The target was the FAD assembly factor SdhE from Betaproteobacteria: MDEDRKARINRLKWHCRRALLELDLVFERFWERHSDDLDAQGEAALESLLELEDHDLWALVSGREVTGDLQQAAMIERLREVSPIANFE

The starting binder was a 120-residue nanobody: QVQLQESGGGLVQPGGSLRLSCAASGFTFSVINLYWVRQAPEKGLEWVSTIMARRNPEYYKDSVKGRFTVSRDNAKNTLYLQMNSLKPEDAAQYYCAANVFLDGDFRVYRGQGTQVTVSS

The predicted pose of the binder on its target:
């Protein structure tokens, strides 16, 4: 991972801190699995999702709502794939 | 080593008050978002409150708004939950949690919990 990518990924990780702990747990698992394979398209999709309020983001991640944005939808599926059973490890 | 230790639980009558504390060590406390969660018998973990390390810091579950107040003292590395007007439904094991940045990643840590019992 080059230095510029490391900086972009770290910035995204800091933006993944949310008021809803459920989202923090999803992002914890996402980064454990995908920090090395996230490409520029995925970075942009995640960045756009992080602009949402927690309630709206959780509605998408939990499956209560859908998005019409194809890149967001792909990222949401990746987030759902790692979604935890509600517990602390 | 990240450590979180809750205290201040106990037995209280309905309408009573308790103040929970969470002593923290092993990380830079002032830049970390902190959480209170609880678990009642036969129920899963339930988010109660968040205090963020930024503007507009305090968030509450609707059922505790106006009764509970979250606060932090960065000089003492301590998170607090002031619980007023306690109800039987508030009885639970209360945990503090922190989303801590270490070695390039955020990880969620929680303490062992402190018991709150509300008896009529």
């Amino acid at each position: 991972m080059d230095e510029d990518r490391k900086a972009r990924i770290n910035r995204l990780k800091w933006h993944c801190r949310r008021a809803l702990l459920e989202l923090d747990l999803v992002f914890e698992r996402f980064w454990e699995r995908h920090s090395d394979d996230l490409d520029a398209q995925g970075e942009a999709a995640l960045e756009s999702l992080l602009e949402l309020e927690d309630h709206d983001l959780w509605a998408l991640v939990s499956g209560r709502e859908v998005t019409g944005d194809l890149q967001q939808a792909a990222m949401i599926e990746r987030l759902r794939e790692v979604s935890p059973i509600a517990n602390f490890e | 080593q990240v450590q979180l230790q809750e205290s201040g639980g106990g037995l209280v009558q309905p309408g009573g008050s308790l103040r929970l504390s969470c002593a923290a060590s092993g990380f830079t406390f002032s830049v970390i978002n902190l959480y209170w969660v609880r678990q009642a018998p036969e129920k899963g973990l339930e988010w109660v409150s968040t205090i963020m390390a930024r503007r507009n810091p305090e968030y509450y579950k609707d059922s505790v708004k106006g009764r509970f107040t979250v606060s932090r003292d960065n000089a003492k590395n301590t998170l607090y939950l002031q619980m007023n007007s306690l109800k039987p439904e508030d009885a639970a094991q209360y945990y503090c949690a922190a989303n801590v940045f270490l070695d390039g990643d955020f990880r969620v840590y929680r303490g062992q919990g402190t018991q709150v019992t509300v008896s009529s």

The site on SdhE centred on a loop from Arg17 to Leu20, flanked by helical residues: Lys13 and Trp14 before it, and Leu21, Asp24, Leu25 and Glu28 after it. The nanobody's CDR1 and CDR2 met the loop, CDR3 reached the helices, and its framework lay against target Phe88. Numbering is sequential along each chain and follows no antibody scheme. All structures and outcomes here were computed, and none was measured.

## Design 1: positions 31 and 32

For binding to the target, mutating Val31 to Thr and Ile32 to Ser was predicted to be beneficial. Position 31 in CDR1 kept its backbone hydrogen bond to target Arg17, and position 32 made no lasting contact in either form. Both side chains became more polar, but the contacts did not explain the gain. This design became the running best.

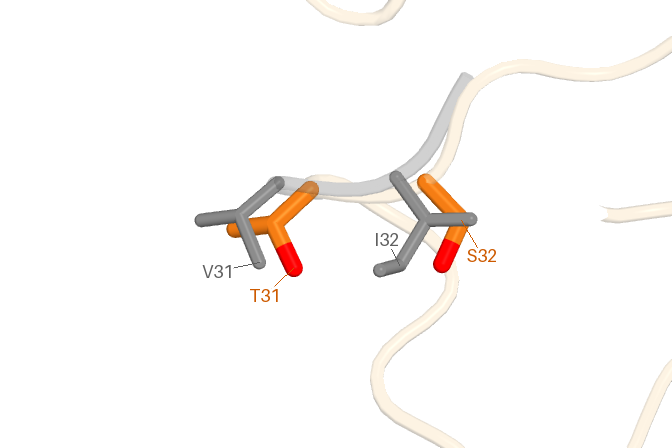
Val31 to Thr and Ile32 to Ser, with old side chains gray and new ones orange; target residues, blue in close-ups, are too distant to appear here. These views use one predicted model apiece and draw its polar contacts as dashes; some don't hold up in repeat predictions, and the text doesn't count them.

## Design 2: positions 31 and 33

Thr31 to Tyr with Asn33 to Glu made for a far worse predicted binder. In the running best, Thr31 bonded to target Arg17 through its backbone, and Asn33 only grazed target Arg17 and Arg18. Glutamate might seem a natural partner for those arginines, yet the variant could not be placed reliably on the target. Either larger side chain may have disturbed CDR1.

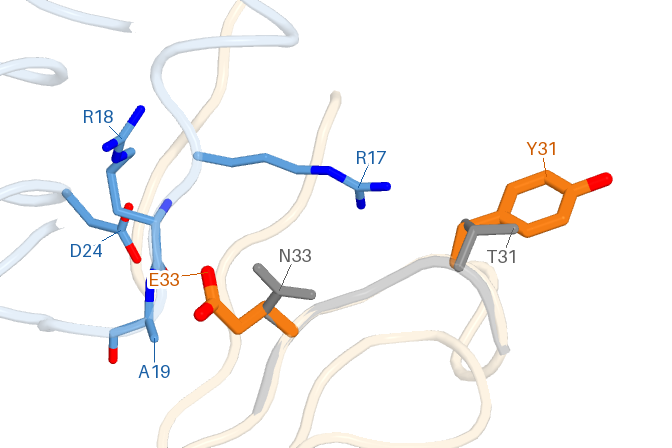
Thr31 to Tyr and Asn33 to Glu, overlaid on the earlier pose, with target Arg17, Arg18, Ala19 and Asp24.

## Design 3: positions 99 and 107

Introducing Asn99 to Tyr and Arg107 to Lys into CDR3 sharply decreased predicted affinity. Asn99 had hydrogen-bonded to target Asp24 and rested against it, while Arg107 lightly touched target Glu28. No convincing complex emerged. Since lysine preserved the positive charge, the bulky ring at 99 seemed the likelier cause.

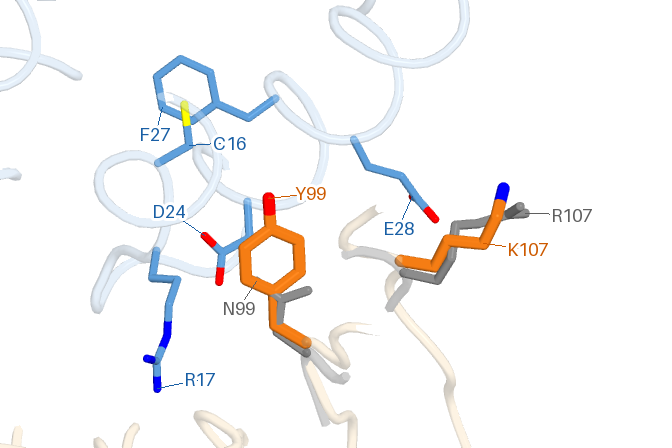
Asn99 to Tyr and Arg107 to Lys, with target Arg17, Asp24, Phe27 and Glu28.

## Design 4: positions 31 and 33

Mutating both Thr31 and Asn33 to Ile was very harmful to modelled binding. The original polar residues lay beside target Arg17, with Asn33 also near Arg18, and replacing them left the binding mode uncertain. Two hydrophobic, beta-branched side chains may have fitted poorly against this charged loop.

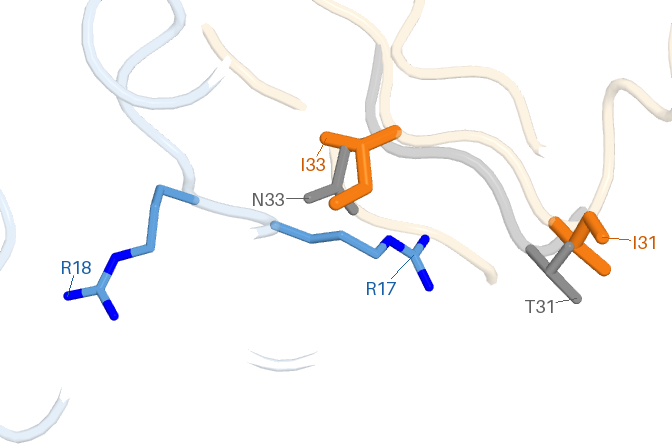
Thr31 to Ile and Asn33 to Ile, with target Arg17 and Arg18.

## Design 5: positions 99 and 101

Against the target, Asn99 to Asp with Phe101 to Tyr made for a much poorer binder in the prediction. Asn99 had hydrogen-bonded to target Asp24, and Phe101 had leaned on target Trp14. The variant had no dependable pose. Aspartate lacks asparagine's hydrogen-bond donor and would put a negative charge next to Asp24, a plausible cause that this pair alone could not establish.

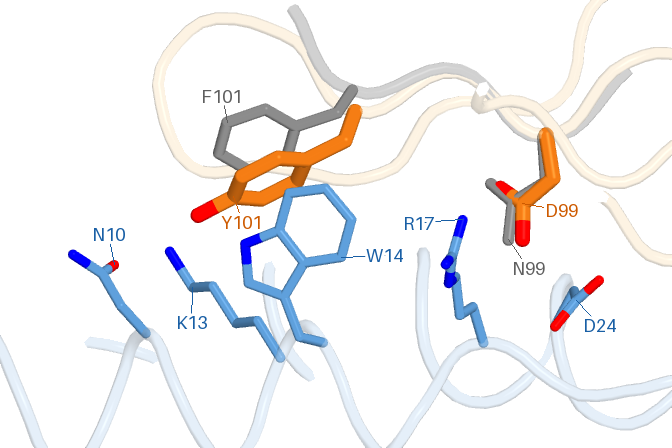
Asn99 to Asp and Phe101 to Tyr, overlaid on the earlier pose, with target Asn10, Trp14, Arg17 and Asp24.

## Design 6: positions 57 and 101

Introducing Pro57 to Asp and Phe101 to Tyr increased predicted affinity. Tyr101 kept the aromatic contact with target Trp14 and added a hydrogen bond to target Asn10, as its hydroxyl allows. Position 57 in CDR2 had no stable contact before or after, though it could have helped indirectly. Both mutations joined the running best, and the tolerance for Tyr101 pointed to Asp99 as the problem in design 5.

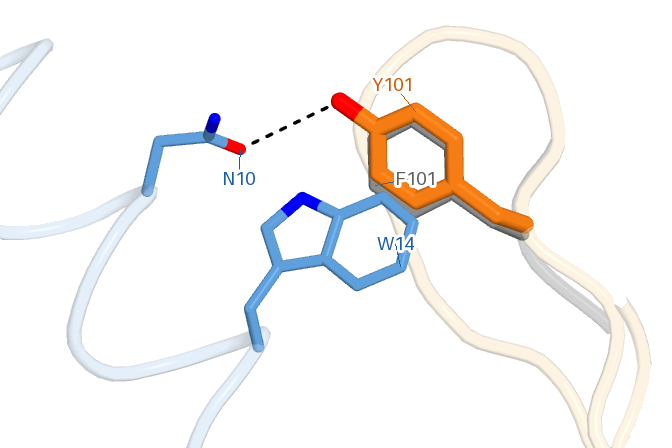
Phe101 to Tyr, with target Asn10 and Trp14.

## Design 7: positions 52 and 106

Met52 to Pro together with Phe106 to Leu was predicted to be severely harmful. Met52 in CDR2 had covered target Arg18 and Ala19, and Phe106 in CDR3 had nestled against target Lys13, Trp14 and Arg17. The new contacts could not be determined. Proline may have distorted the backbone, or leucine may have been too small to replace the ring.

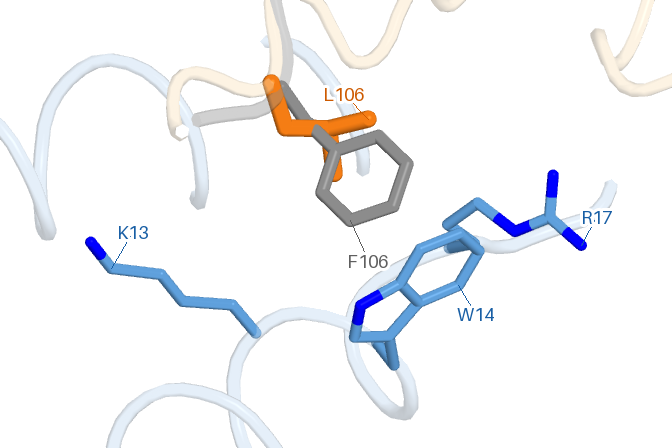
Phe106 to Leu, overlaid on the earlier pose, with target Lys13, Trp14 and Arg17.

## Design 8: positions 35 and 59

Tyr35 to Asp with Tyr59 to Met made for a far weaker modelled binder, without a credible pose. Tyr35 in CDR1 had hydrogen-bonded to target Asp24 and the Arg18 backbone while touching Leu21. Tyr59 in CDR2 had contacted only target Ala19. Aspartate at 35 probably fell short of tyrosine's partners and may have repelled Asp24, although the methionine's share was unknown.

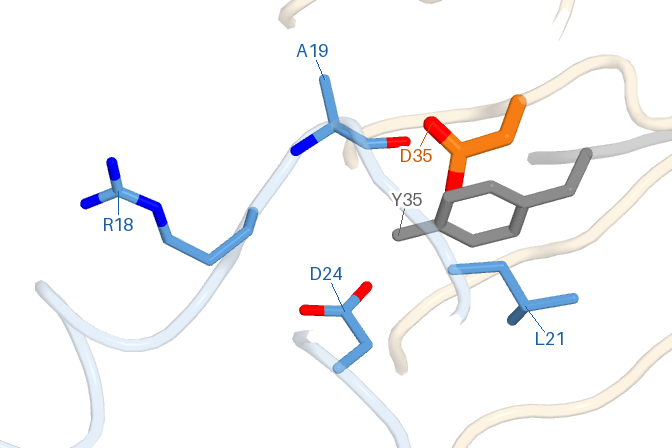
Tyr35 to Asp, with target Arg18, Ala19, Leu21 and Asp24.

## Design 9: positions 59 and 106

Introducing Tyr59 to Arg and Phe106 to Glu greatly decreased computed affinity. Charges replaced the ring beside target Ala19 and the ring among target Lys13, Trp14 and Arg17, and no clear binding mode remained. Lysine and arginine have long hydrocarbon stems, so their patch may have needed nonpolar packing more than an opposite charge.

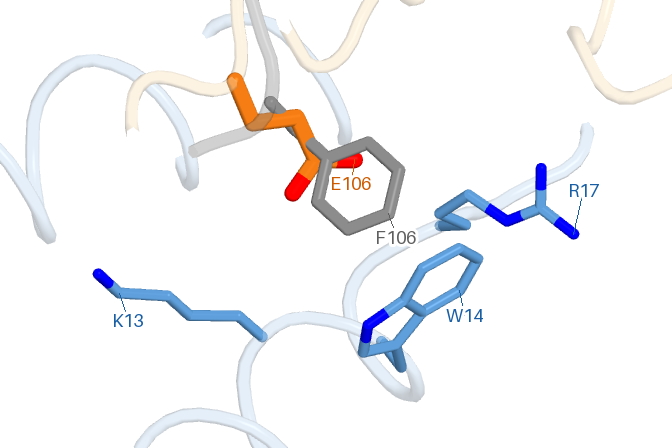
Phe106 to Glu, overlaid on the earlier pose, with target Lys13, Trp14 and Arg17.

## Design 10: positions 33 and 52

For predicted binding, Asn33 to Ala with Met52 to Asn was highly detrimental. Asn33 had only brushed target Arg17 and Arg18, whereas Met52 had packed against Arg18 and Ala19. The variant's placement was unreliable, but losing methionine's nonpolar surface was a reasonable explanation.

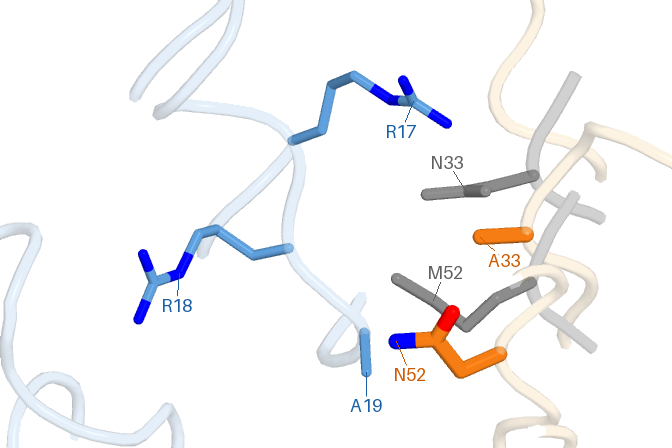
Asn33 to Ala and Met52 to Asn, with target Arg17, Arg18 and Ala19.

## Design 11: positions 59 and 101

Tyr59 to Val with Tyr101 to Trp made for a better predicted binder. Val59 still touched target Ala19. Trp101 gave up the hydrogen bond to target Asn10 but spread its larger ring across Lys13, Trp14 and Arg17.

Nearby, binder Tyr35 gained packing with target Ala19, binder Trp47 bonded to that residue's backbone, and binder Asn99 shifted its packing from target Asp24 to Arg17. Binder Phe106 lost contact with target Trp14. Broader coverage plausibly outweighed the losses, though neither mutation was tested alone. Both were carried into the running best.

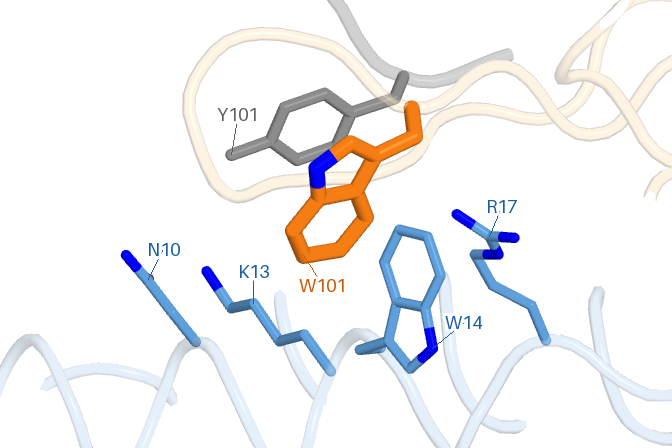
Tyr101 to Trp, with target Asn10, Lys13, Trp14 and Arg17.

## Design 12: positions 105 and 107

Introducing Asp105 to Phe and Arg107 to Phe steeply lowered expected affinity. In the running best, these CDR3 residues formed salt bridges with target Lys13 and Glu28, respectively. Phenylalanine can form neither, which may explain why no trustworthy complex resulted.

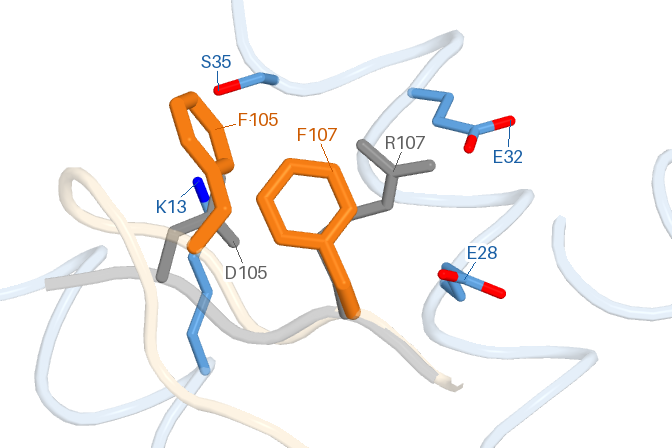
Asp105 to Phe and Arg107 to Phe, overlaid on the earlier pose, with target Lys13, Glu28, Glu32 and Ser35.

## Design 13: positions 35 and 101

Mutating Tyr35 to His and Trp101 back to Tyr was very damaging to predicted binding, and left the pose unresolved. The reversion removed the broad ring on target Lys13, Trp14 and Arg17, but Tyr101 had been accommodated in design 6. Suspicion therefore fell on His35, probably too short to reproduce tyrosine's hydrogen bonds to target Arg18 and Asp24.

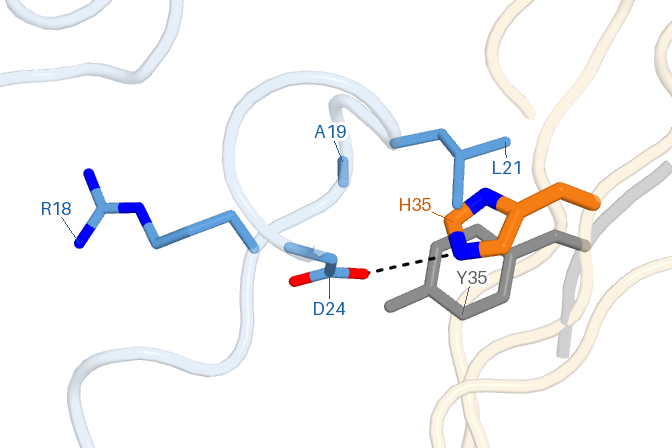
Tyr35 to His, with target Arg18, Ala19, Leu21 and Asp24.

## Design 14: positions 97 and 108

Ala97 to Val with Val108 to His, both in CDR3, made for a worse modelled binder. Position 97 lost its faint contact with target Leu21. His108 kept valine's contacts with target Leu25 and Glu28 and added hydrogen bonds to Asp24 and Glu28, but packed against Asp24 in place of Leu21.

Binder Trp47 picked up target Leu21, while both it and binder Tyr35 lost their contacts with target Ala19. The new polar bonds apparently did not repay the altered packing.

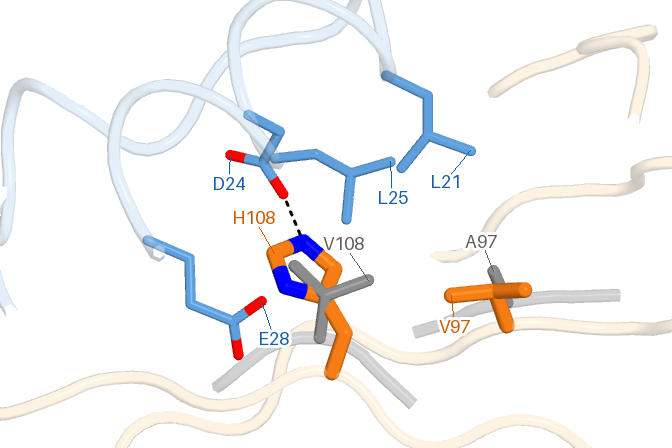
Ala97 to Val and Val108 to His, with target Leu21, Asp24, Leu25 and Glu28.

## Design 15: positions 33 and 52

Introducing Asn33 to Leu and Met52 to Leu left predicted affinity about unchanged. Leu33 packed against target Arg17, which asparagine had merely skimmed, while Leu52 kept target Ala19 but lost Arg18. The changes may have offset each other, or both may have mattered little. The running best kept Asn33 and Met52.

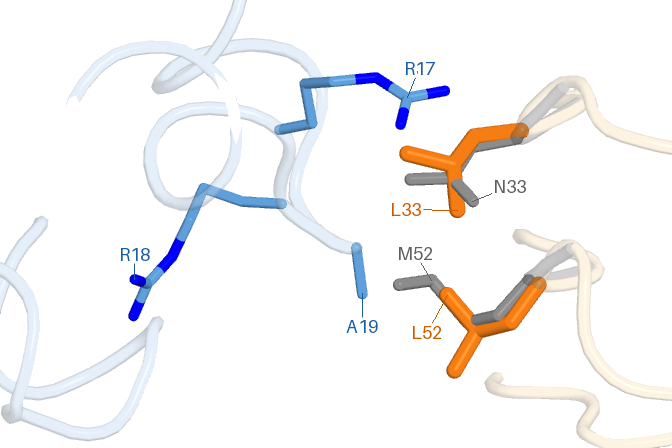
Asn33 to Leu and Met52 to Leu, with target Arg17, Arg18 and Ala19.

## Design 16: positions 50 and 99

Thr50 to Arg with Asn99 to Ser was predicted to be very harmful to binding. Thr50 in CDR2 had sat against target Ala19 and bonded to its backbone, while Asn99 touched target Arg17 and bonded to Asp24. The variant found no well-defined position. Arginine may have crowded the target loop, and serine may not have reached Asp24.

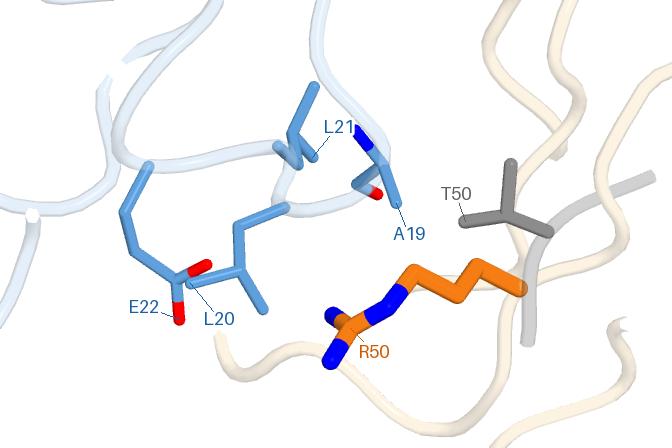
Thr50 to Arg, with target Ala19, Leu20, Leu21 and Glu22.

## What the predictions favored

The best overall was design 11: QVQLQESGGGLVQPGGSLRLSCAASGFTFSTSNLYWVRQAPEKGLEWVSTIMARRNDEVYKDSVKGRFTVSRDNAKNTLYLQMNSLKPEDAAQYYCAANVWLDGDFRVYRGQGTQVTVSS

It carried Val31 to Thr, Ile32 to Ser, Pro57 to Asp, Tyr59 to Val and Phe101 to Trp. It was predicted to bind far better than the start, with a confidently modelled interface.

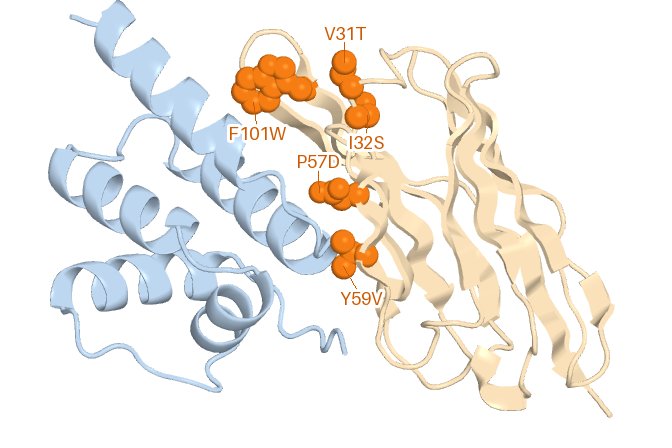
The whole final complex, with the target pale blue, the binder pale orange and side chains that differ from the start as orange spheres.

Because mutations came in pairs, preferences at single positions remained inferences. Around the target loop and Asp24, the predictions favored well-fitted hydrogen bonds from binder Tyr35, Thr50 and Asn99, supported by Trp47. Beside target Ala19, they favored a nonpolar residue such as methionine or leucine at 52, and valine sufficed at 59.

On the helices, they favored aromatic rings, with tryptophan at binder position 101 and phenylalanine at 106, which in the best design touched target Lys13, Cys16, Arg17, Phe27, Glu28 and Trp31. They also favored keeping binder Asp105 and Arg107 opposite target Lys13 and Glu28, and a small hydrophobic valine at 108 against target Leu21 and Leu25.

The predictions argued against shortening binder Tyr35, changing the size or charge of Asn99, enlarging Thr50, replacing the Phe106 ring or removing the salt bridges. Adding a complementary charge or extra hydrogen bonds was not favored where it put established nonpolar packing at risk.